A Nanobody Against a Nucleotidyltransferase Domain-Containing Protein

A surface that mixes oily side chains with charged ones poses a double problem: a binder has to shield the former from water while giving the latter either a partner or continued access to solvent. The target here, a nucleotidyltransferase domain-containing protein from the Bacteroidota/Chlorobiota group, presented such a surface, with a helix bearing leucine, tryptophan and methionine beside strands and loops carrying acids and arginine. Every structure and outcome described was computed, and none was measured.

The target sequence was: MDQAAVLEIVHRYAEAIREKFEFNRLFLFGSYAKGSFHEDSDIDIAVVFSDFDNALYMQWELMRLRRDLDIRIEPHPFRERDFEVSNPLVHEILQSGLEIKAEKVQH

The binder, a nanobody of 121 residues, began as: QVQLQESGGGLVQAGGSLRLSCTYSGQISSIRSLGWFRQAPGKERETVATIFVRTGFTQYADAVKGRFTISRDNAKDTVYLEMNSLKPEDTAVYYCASYNIIGGRLLDPNWGQGTQVTVSS

Folding the sequences together gives this model.
Amino acid sequence: MDQAAVLEIVHRYAEAIREKFEFNRLFLFGSYAKGSFHEDSDIDIAVVFSDFDNALYMQWELMRLRRDLDIRIEPHPFRERDFEVSNPLVHEILQSGLEIKAEKVQH
Amino acid sequence: QVQLQESGGGLVQAGGSLRLSCTYSGQISSIRSLGWFRQAPGKERETVATIFVRTGFTQYADAVKGRFTISRDNAKDTVYLEMNSLKPEDTAVYYCASYNIIGGRLLDPNWGQGTQVTVSS
């Protein structure tokens, strides 16, 4: 599966999340963003929210939303205040990740 | 099919320190994240700290940030909560929890039985 096909899956996933939750930013990162992927690679997605109380339950909710899309999706929820470049994972996401912007639908 | 067992709770004076341990066993490769939660009498269970297994990324409740540290020891199949500068309001039963994927199926979060932490003034 090439990167363009994965990006289509990620856009559909972002739409599914937005139907239930407000989020600020969403990124594809990891092997699919870097081009080092293979058939069994996870589709790593960072989702940045203004706030939430329970990261375990937020990740669990995001995992439920992948069921009708692609089981390779691995969601990573962040609170905005924890999404800082001083964190090595956040630095990687900002350095090599692909941000999925909400676009105005003209269809 | 993941078993979680907490230990290390006890009575400590304000300003003191404790380290909690949560040993996990069973299908441990299915664990995606681990967390510490607490519940004081008459209150709802609240998040203390979480760690994502694959990335090592950690998040903390505001009330404990800078005082508590979550960490994981893969060789011992154990997640720790280092608690420093303890306050009476930290008194609670502390629970370890995980979420798991087994056979492609997402399971409800799994909980340990809890360990009591009591901080005296």

Numbering runs sequentially along each chain and follows no antibody scheme. At the outset, the binder's CDR3 loop covered the target helix from Leu56 to Arg64, while CDR2 reached the neighbouring strands and loops. Each candidate was made from, and compared with, the best design so far, called the reference.

The first candidate, Tyr99Ser, removed a CDR3 ring that lay against target Leu56, Gln59, Trp60 and Met63. In the prediction it looked like neither a better nor a worse binder than the reference, which stayed in place. Serine touched only Leu56, suggesting that the ring's wider packing was worth little in this background.

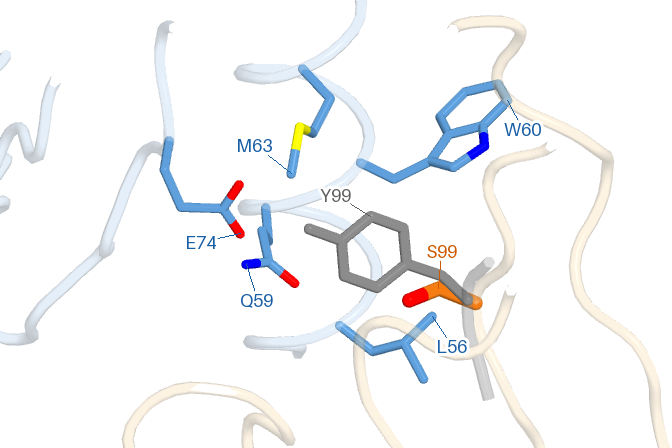
Tyr99Ser near target Leu56, Gln59, Trp60 and Met63, with the old side chain gray, the new one orange and target residues blue. Here and below, any dashes link polar atoms that lie close in one sampled model; the text counts only contacts that most of the models share.

Ile28Val/Leu106Pro changed a CDR1 residue with no lasting target contact and a CDR3 leucine resting on target Trp60, Met63 and Arg64. For the modelled complex, this was a strongly affinity-enhancing change, and the candidate became the reference. Val28 still had no lasting contact, and Pro106 kept the leucine's partners. The backbone of binder Gly104 gained a hydrogen bond to target Arg66, while binder Pro109 left Trp60. Proline restricts backbone rotation and may have held the loop in a suitable shape, although neither mutation was tested alone.

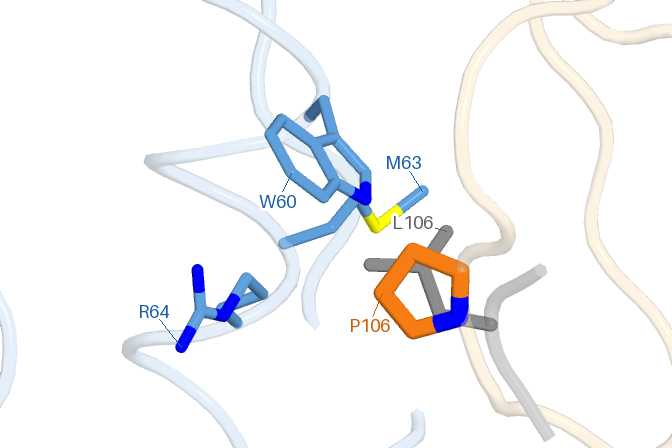
Leu106Pro beside target Trp60, Met63 and Arg64.

Leu107Ile altered the adjacent CDR3 residue, whose backbone was hydrogen-bonded to target Trp60. The binder carrying it was predicted to outperform the reference, and replaced it. The backbone bond persisted, and binder Tyr99 gained a hydrogen bond to target Asn54. Isoleucine branches closer to the backbone than leucine does, which may have steadied the loop.

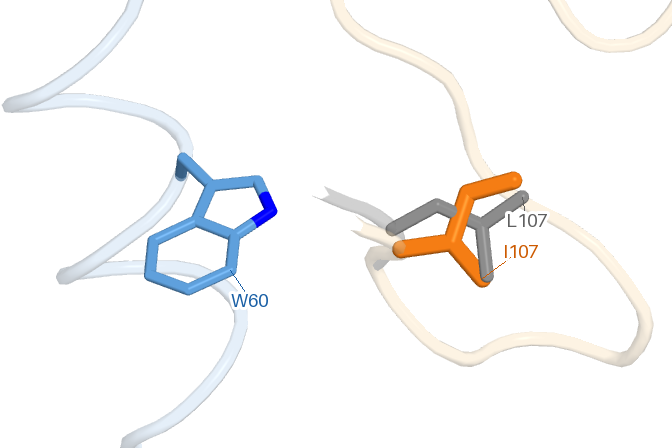
Leu107Ile with target Trp60.

Tyr99Phe deleted the hydroxyl from a side chain that now bonded to target Asn54 and lay against Leu56, Tyr57 and Trp60. Relative to the reference, predicted binding deteriorated sharply. Phenylalanine retained only Leu56, and binder Thr47 lost its hydrogen bond and packing with target Asp53. The hydroxyl may have anchored the ring. Since serine had been tolerated in an earlier background, a poorly seated ring was perhaps more costly than no ring at all.

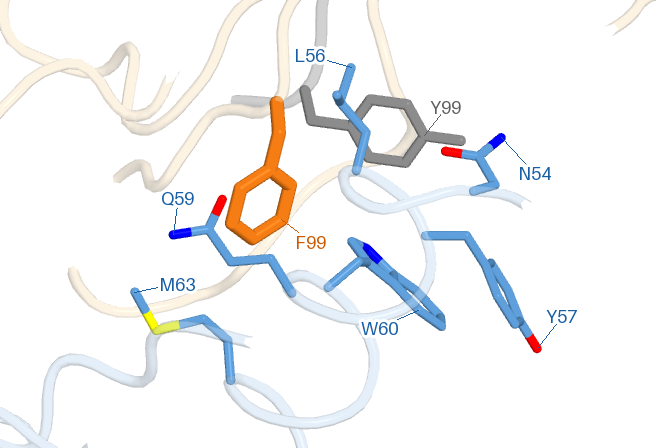
Tyr99Phe among target Asn54, Leu56, Tyr57 and Trp60.

Gly104Pro constrained the CDR3 glycine whose backbone bonded to target Arg66. For binding to the target, the mutation was computed to be detrimental. That bond survived, and binder Arg32 no longer sat close to the like charge of Arg66, but binder Tyr99 lost its bond to target Asn54. The loop may have needed backbone angles more accessible to glycine.

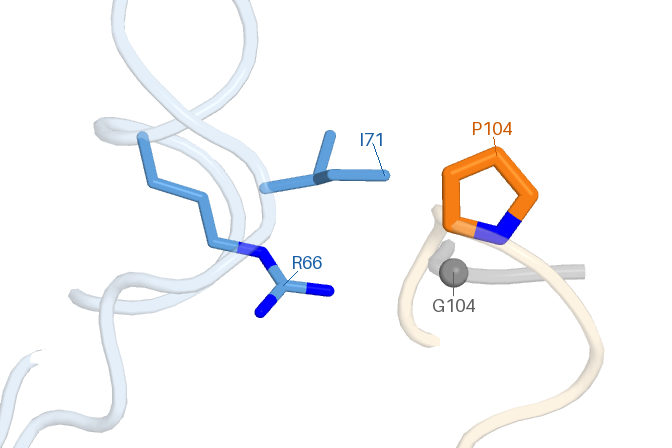
Gly104Pro near target Arg66 and Ile71.

Phe57Lys put a flexible cation in place of a CDR2 ring nestled against target Phe78, Asn87 and Leu89. This candidate looked like a far worse binder in the prediction. It could not be placed reliably on the target, so its contacts were unknown. Lysine would probably have paid to shed water on this largely nonpolar patch without supplying a broad packing face.

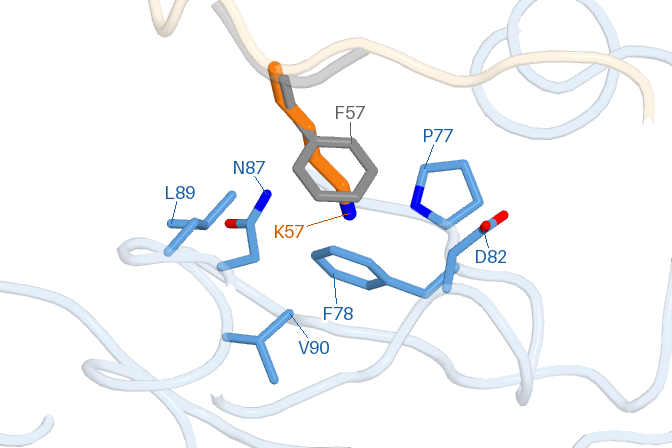
Phe57Lys, superimposed on the reference pose, with target Phe78, Asn87 and Leu89.

Asp108Asn neutralised a CDR3 residue that only grazed target Trp60. In the modelled complex, the change was strongly affinity-reducing. Asparagine remained just as peripheral, yet binder Phe52 lost target Ala55, and binder Tyr99 lost target Asn54 and Tyr57. The residue's own contacts did not explain the result; its charge may have helped to organise the binder internally.

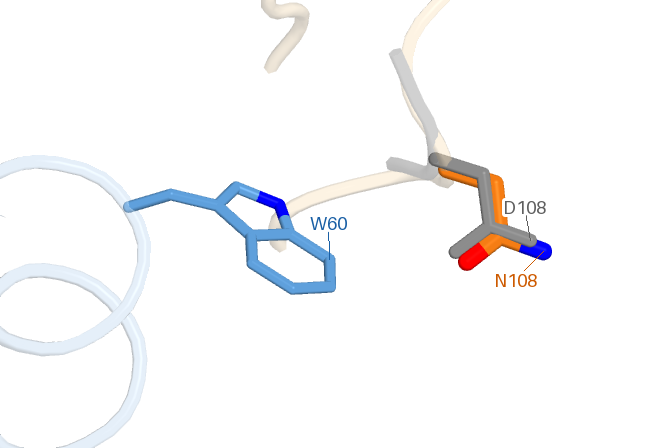
Asp108Asn with target Trp60.

Ser33Ile enlarged a small CDR1 residue that sat against target Leu56. The binder carrying it was predicted to underperform the reference by a wide margin. No dependable arrangement of the complex emerged, but a branched hydrocarbon may have been too bulky so close to the helix, and it could not offer serine's hydrogen bonding.

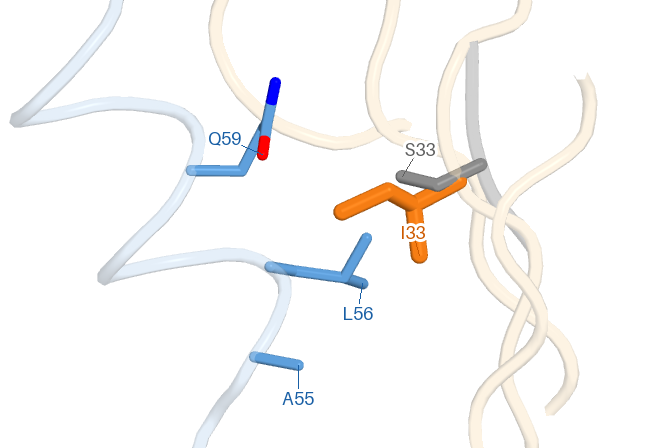
Ser33Ile near target Ala55, Leu56 and Gln59.

Gly35Phe/Phe52Tyr added a ring at a CDR1 position that scarcely reached target Leu56, and a hydroxyl to a CDR2 ring packed against target Ala55, Leu56, Gln59 and Pro77. Relative to the reference, computed binding deteriorated greatly. The binder's position became uncertain. Crowding was a plausible cause, though this candidate could not show which mutation was responsible.

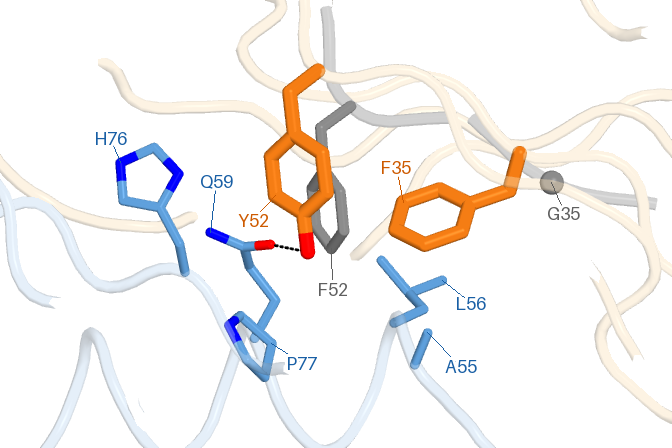
Gly35Phe/Phe52Tyr with target Ala55, Leu56, Gln59 and Pro77.

Phe52Leu exchanged that same CDR2 ring, lying between the target helix and Pro77, for a smaller aliphatic group. For predicted binding, this was severely detrimental. Leucine merely brushed target Gln59, which suggested that hydrophobic character was insufficient without the reach and flat face of the ring.

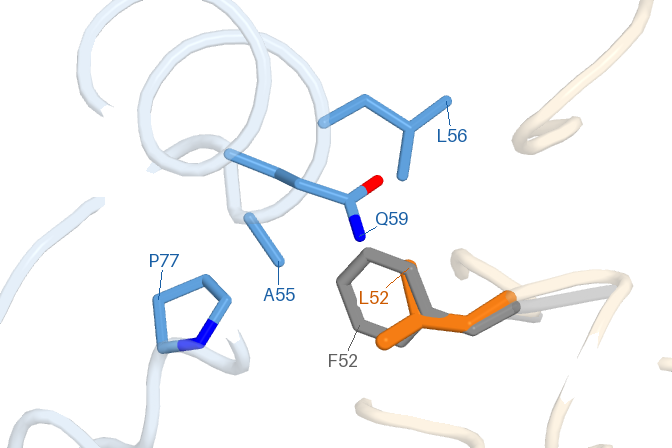
Phe52Leu with target Ala55, Leu56, Gln59 and Pro77.

Phe52Tyr, made alone, kept the ring that met target Ala55, Leu56, Gln59 and Pro77, and gave it a polar tip. As modelled, it looked like a much worse binder than the reference. Tyrosine hydrogen-bonded to target Gln59 and Glu74 and leaned on His76, while binder Ser33 and Arg54 gained bonds to target Gln59 and His76, respectively. The ring's packing against Ala55, Leu56 and Pro77, however, was gone. New hydrogen bonds largely replace existing ones to water, and these apparently did not repay the lost nonpolar fit.

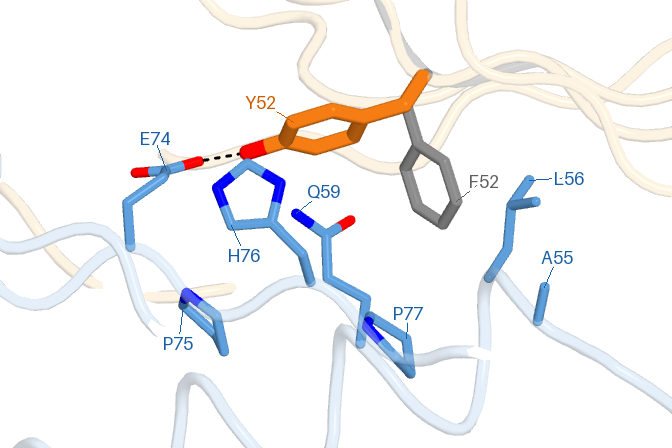
Phe52Tyr among target Ala55, Gln59, Glu74, His76 and Pro77.

Arg32Lys shortened a CDR1 cation that formed a salt bridge with target Glu74 while lying near the positive Arg66. For the complex, the change was predicted to be affinity-reducing. Lysine kept the salt bridge and avoided the like charge, so these contacts did not account for the loss. Arginine's broad guanidinium group may simply have fitted better.

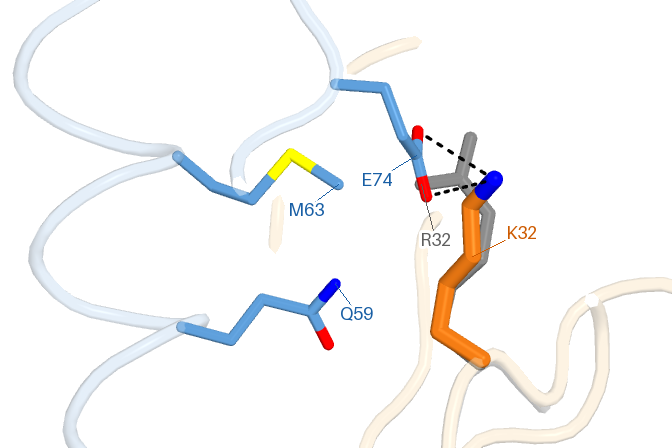
Arg32Lys near target Gln59, Met63 and Glu74.

Arg54His replaced the CDR2 arginine that paired with target Asp42 and Asp44. The binder carrying it underperformed the reference in predicted binding. Both salt bridges disappeared, leaving a glancing contact with target Glu74. Histidine, shorter and mostly uncharged at neutral pH, was probably a poor partner for these acids.

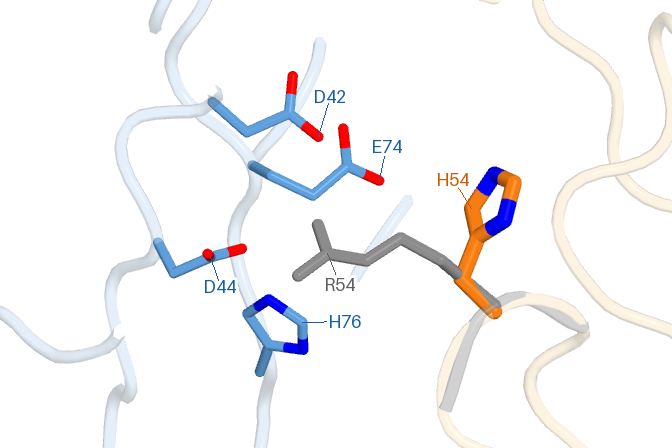
Arg54His with target Asp42, Asp44, Glu74 and His76.

Pro106Met introduced a flexible chain where the CDR3 proline met target Trp60, Met63 and Arg64. Relative to the reference, modelled binding deteriorated. Methionine kept Trp60 and Met63 but lost Arg64, and the bond from binder Tyr99 to target Asn54 vanished. Because leucine had reached the same partners as proline, backbone restraint seemed the likeliest advantage of proline here.

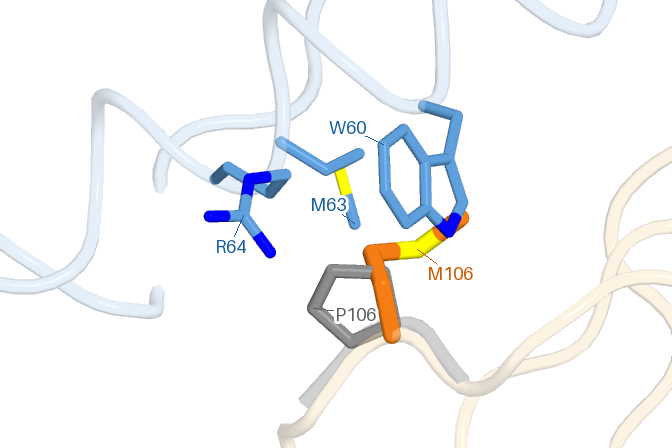
Pro106Met beside target Trp60, Met63 and Arg64.

Gly35Gln supplied a polar side chain where the CDR1 glycine had hardly touched target Leu56. For binding to the target, it was predicted to be beneficial, and this candidate became the reference. Glutamine packed against Leu56 and hydrogen-bonded to target Asn54, both of which binder Phe37 relinquished. Binder Ser33 traded Leu56 for a bond to target Gln59, while the binder's Phe57 and its own Gln59 gained contacts with target Asp82 and Arg79, respectively. Glutamine probably suited this mixed spot by offering methylene groups to the leucine and an amide to the asparagine.

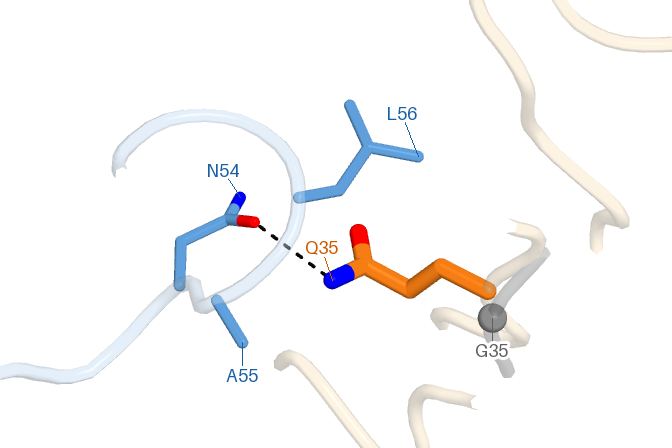
Gly35Gln with target Asn54, Ala55 and Leu56.

Phe52Tyr was then made in the new reference, where the binder's ring rested on target Ala55, Gln59 and Pro77. It again looked like a far worse binder in the prediction. This time no reliable placement was found, and the recurrence suggested that the site disfavoured the added hydroxyl in either background.

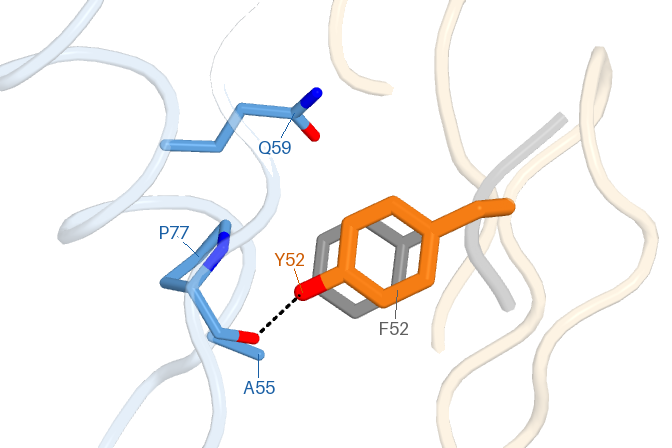
Phe52Tyr near target Ala55, Gln59 and Pro77.

Phe57Tyr/Gly104Arg altered the CDR2 ring lying against target Phe78, Asp82, Asn87 and Leu89, together with the CDR3 glycine bonded to target Arg66. For the modelled complex, the pair was strongly affinity-reducing. The new tyrosine lost Asp82, while the arginine kept the backbone bond and reached target Ile71. Binder Thr47 gained contact with target Asp53, but binder Tyr99 lost a hydrogen bond to target Gln59, and binder Pro106 left target Met63. CDR3 may have been disturbed, although the effects of the two mutations could not be separated.

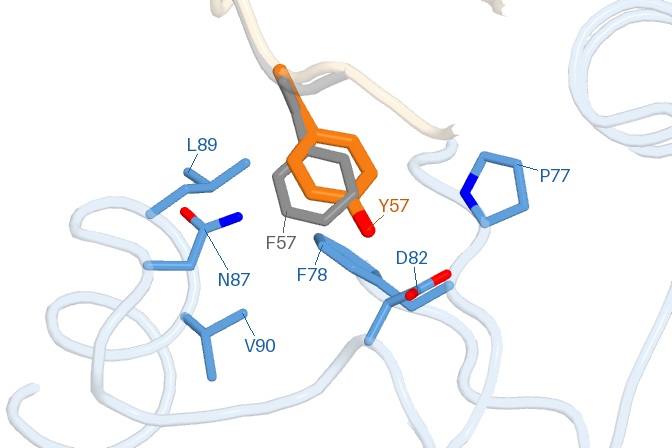
Phe57Tyr with target Phe78, Asp82, Asn87 and Leu89.

The best design overall carried Ile28Val/Gly35Gln/Leu106Pro/Leu107Ile. It had a confidently modelled interface and was predicted to bind far better than the starting nanobody.

Its sequence was: QVQLQESGGGLVQAGGSLRLSCTYSGQVSSIRSLQWFRQAPGKERETVATIFVRTGFTQYADAVKGRFTISRDNAKDTVYLEMNSLKPEDTAVYYCASYNIIGGRPIDPNWGQGTQVTVSS

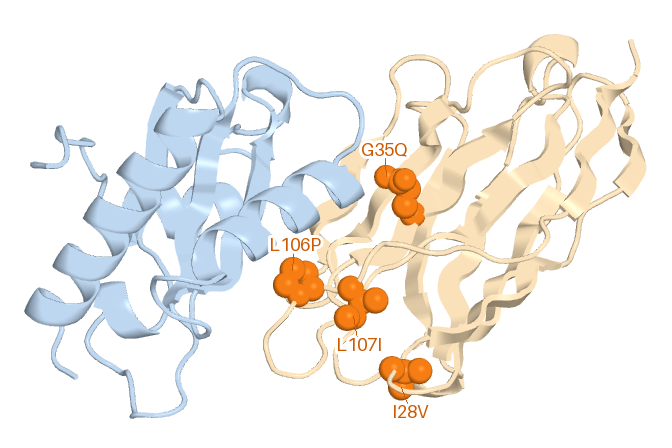
The whole final complex, with the target pale blue, the binder pale orange and the side chains that differ from the start as orange spheres.

Along the target helix, the predictions favoured a CDR3 with Gly104, Pro106, Ile107 and Asp108, apparently for the shape they gave a loop whose backbone bonded to target Arg66 and Trp60. Binder Tyr99, Ile101 and Pro109 covered the helix's nonpolar face, with tyrosine strongly preferred to phenylalanine at position 99, although serine was tolerated early on. In CDR1, they favoured a small serine at position 33 and a glutamine at 35 that reached target Asn54 and Leu56.

Across the rest of the site, the predictions favoured plain phenyl rings at binder positions 52 and 57, and arginines at 32 and 54, the first facing target Glu74 and the second Asp42 and Asp44. They argued against shrinking or hydroxylating ring 52, placing lysine at 57, adding branched bulk at 33, neutralising 108, or replacing Gly104, Pro106 or either arginine. Extra hydrogen bonds were favoured when they accompanied the nonpolar packing, and not when they came at its expense.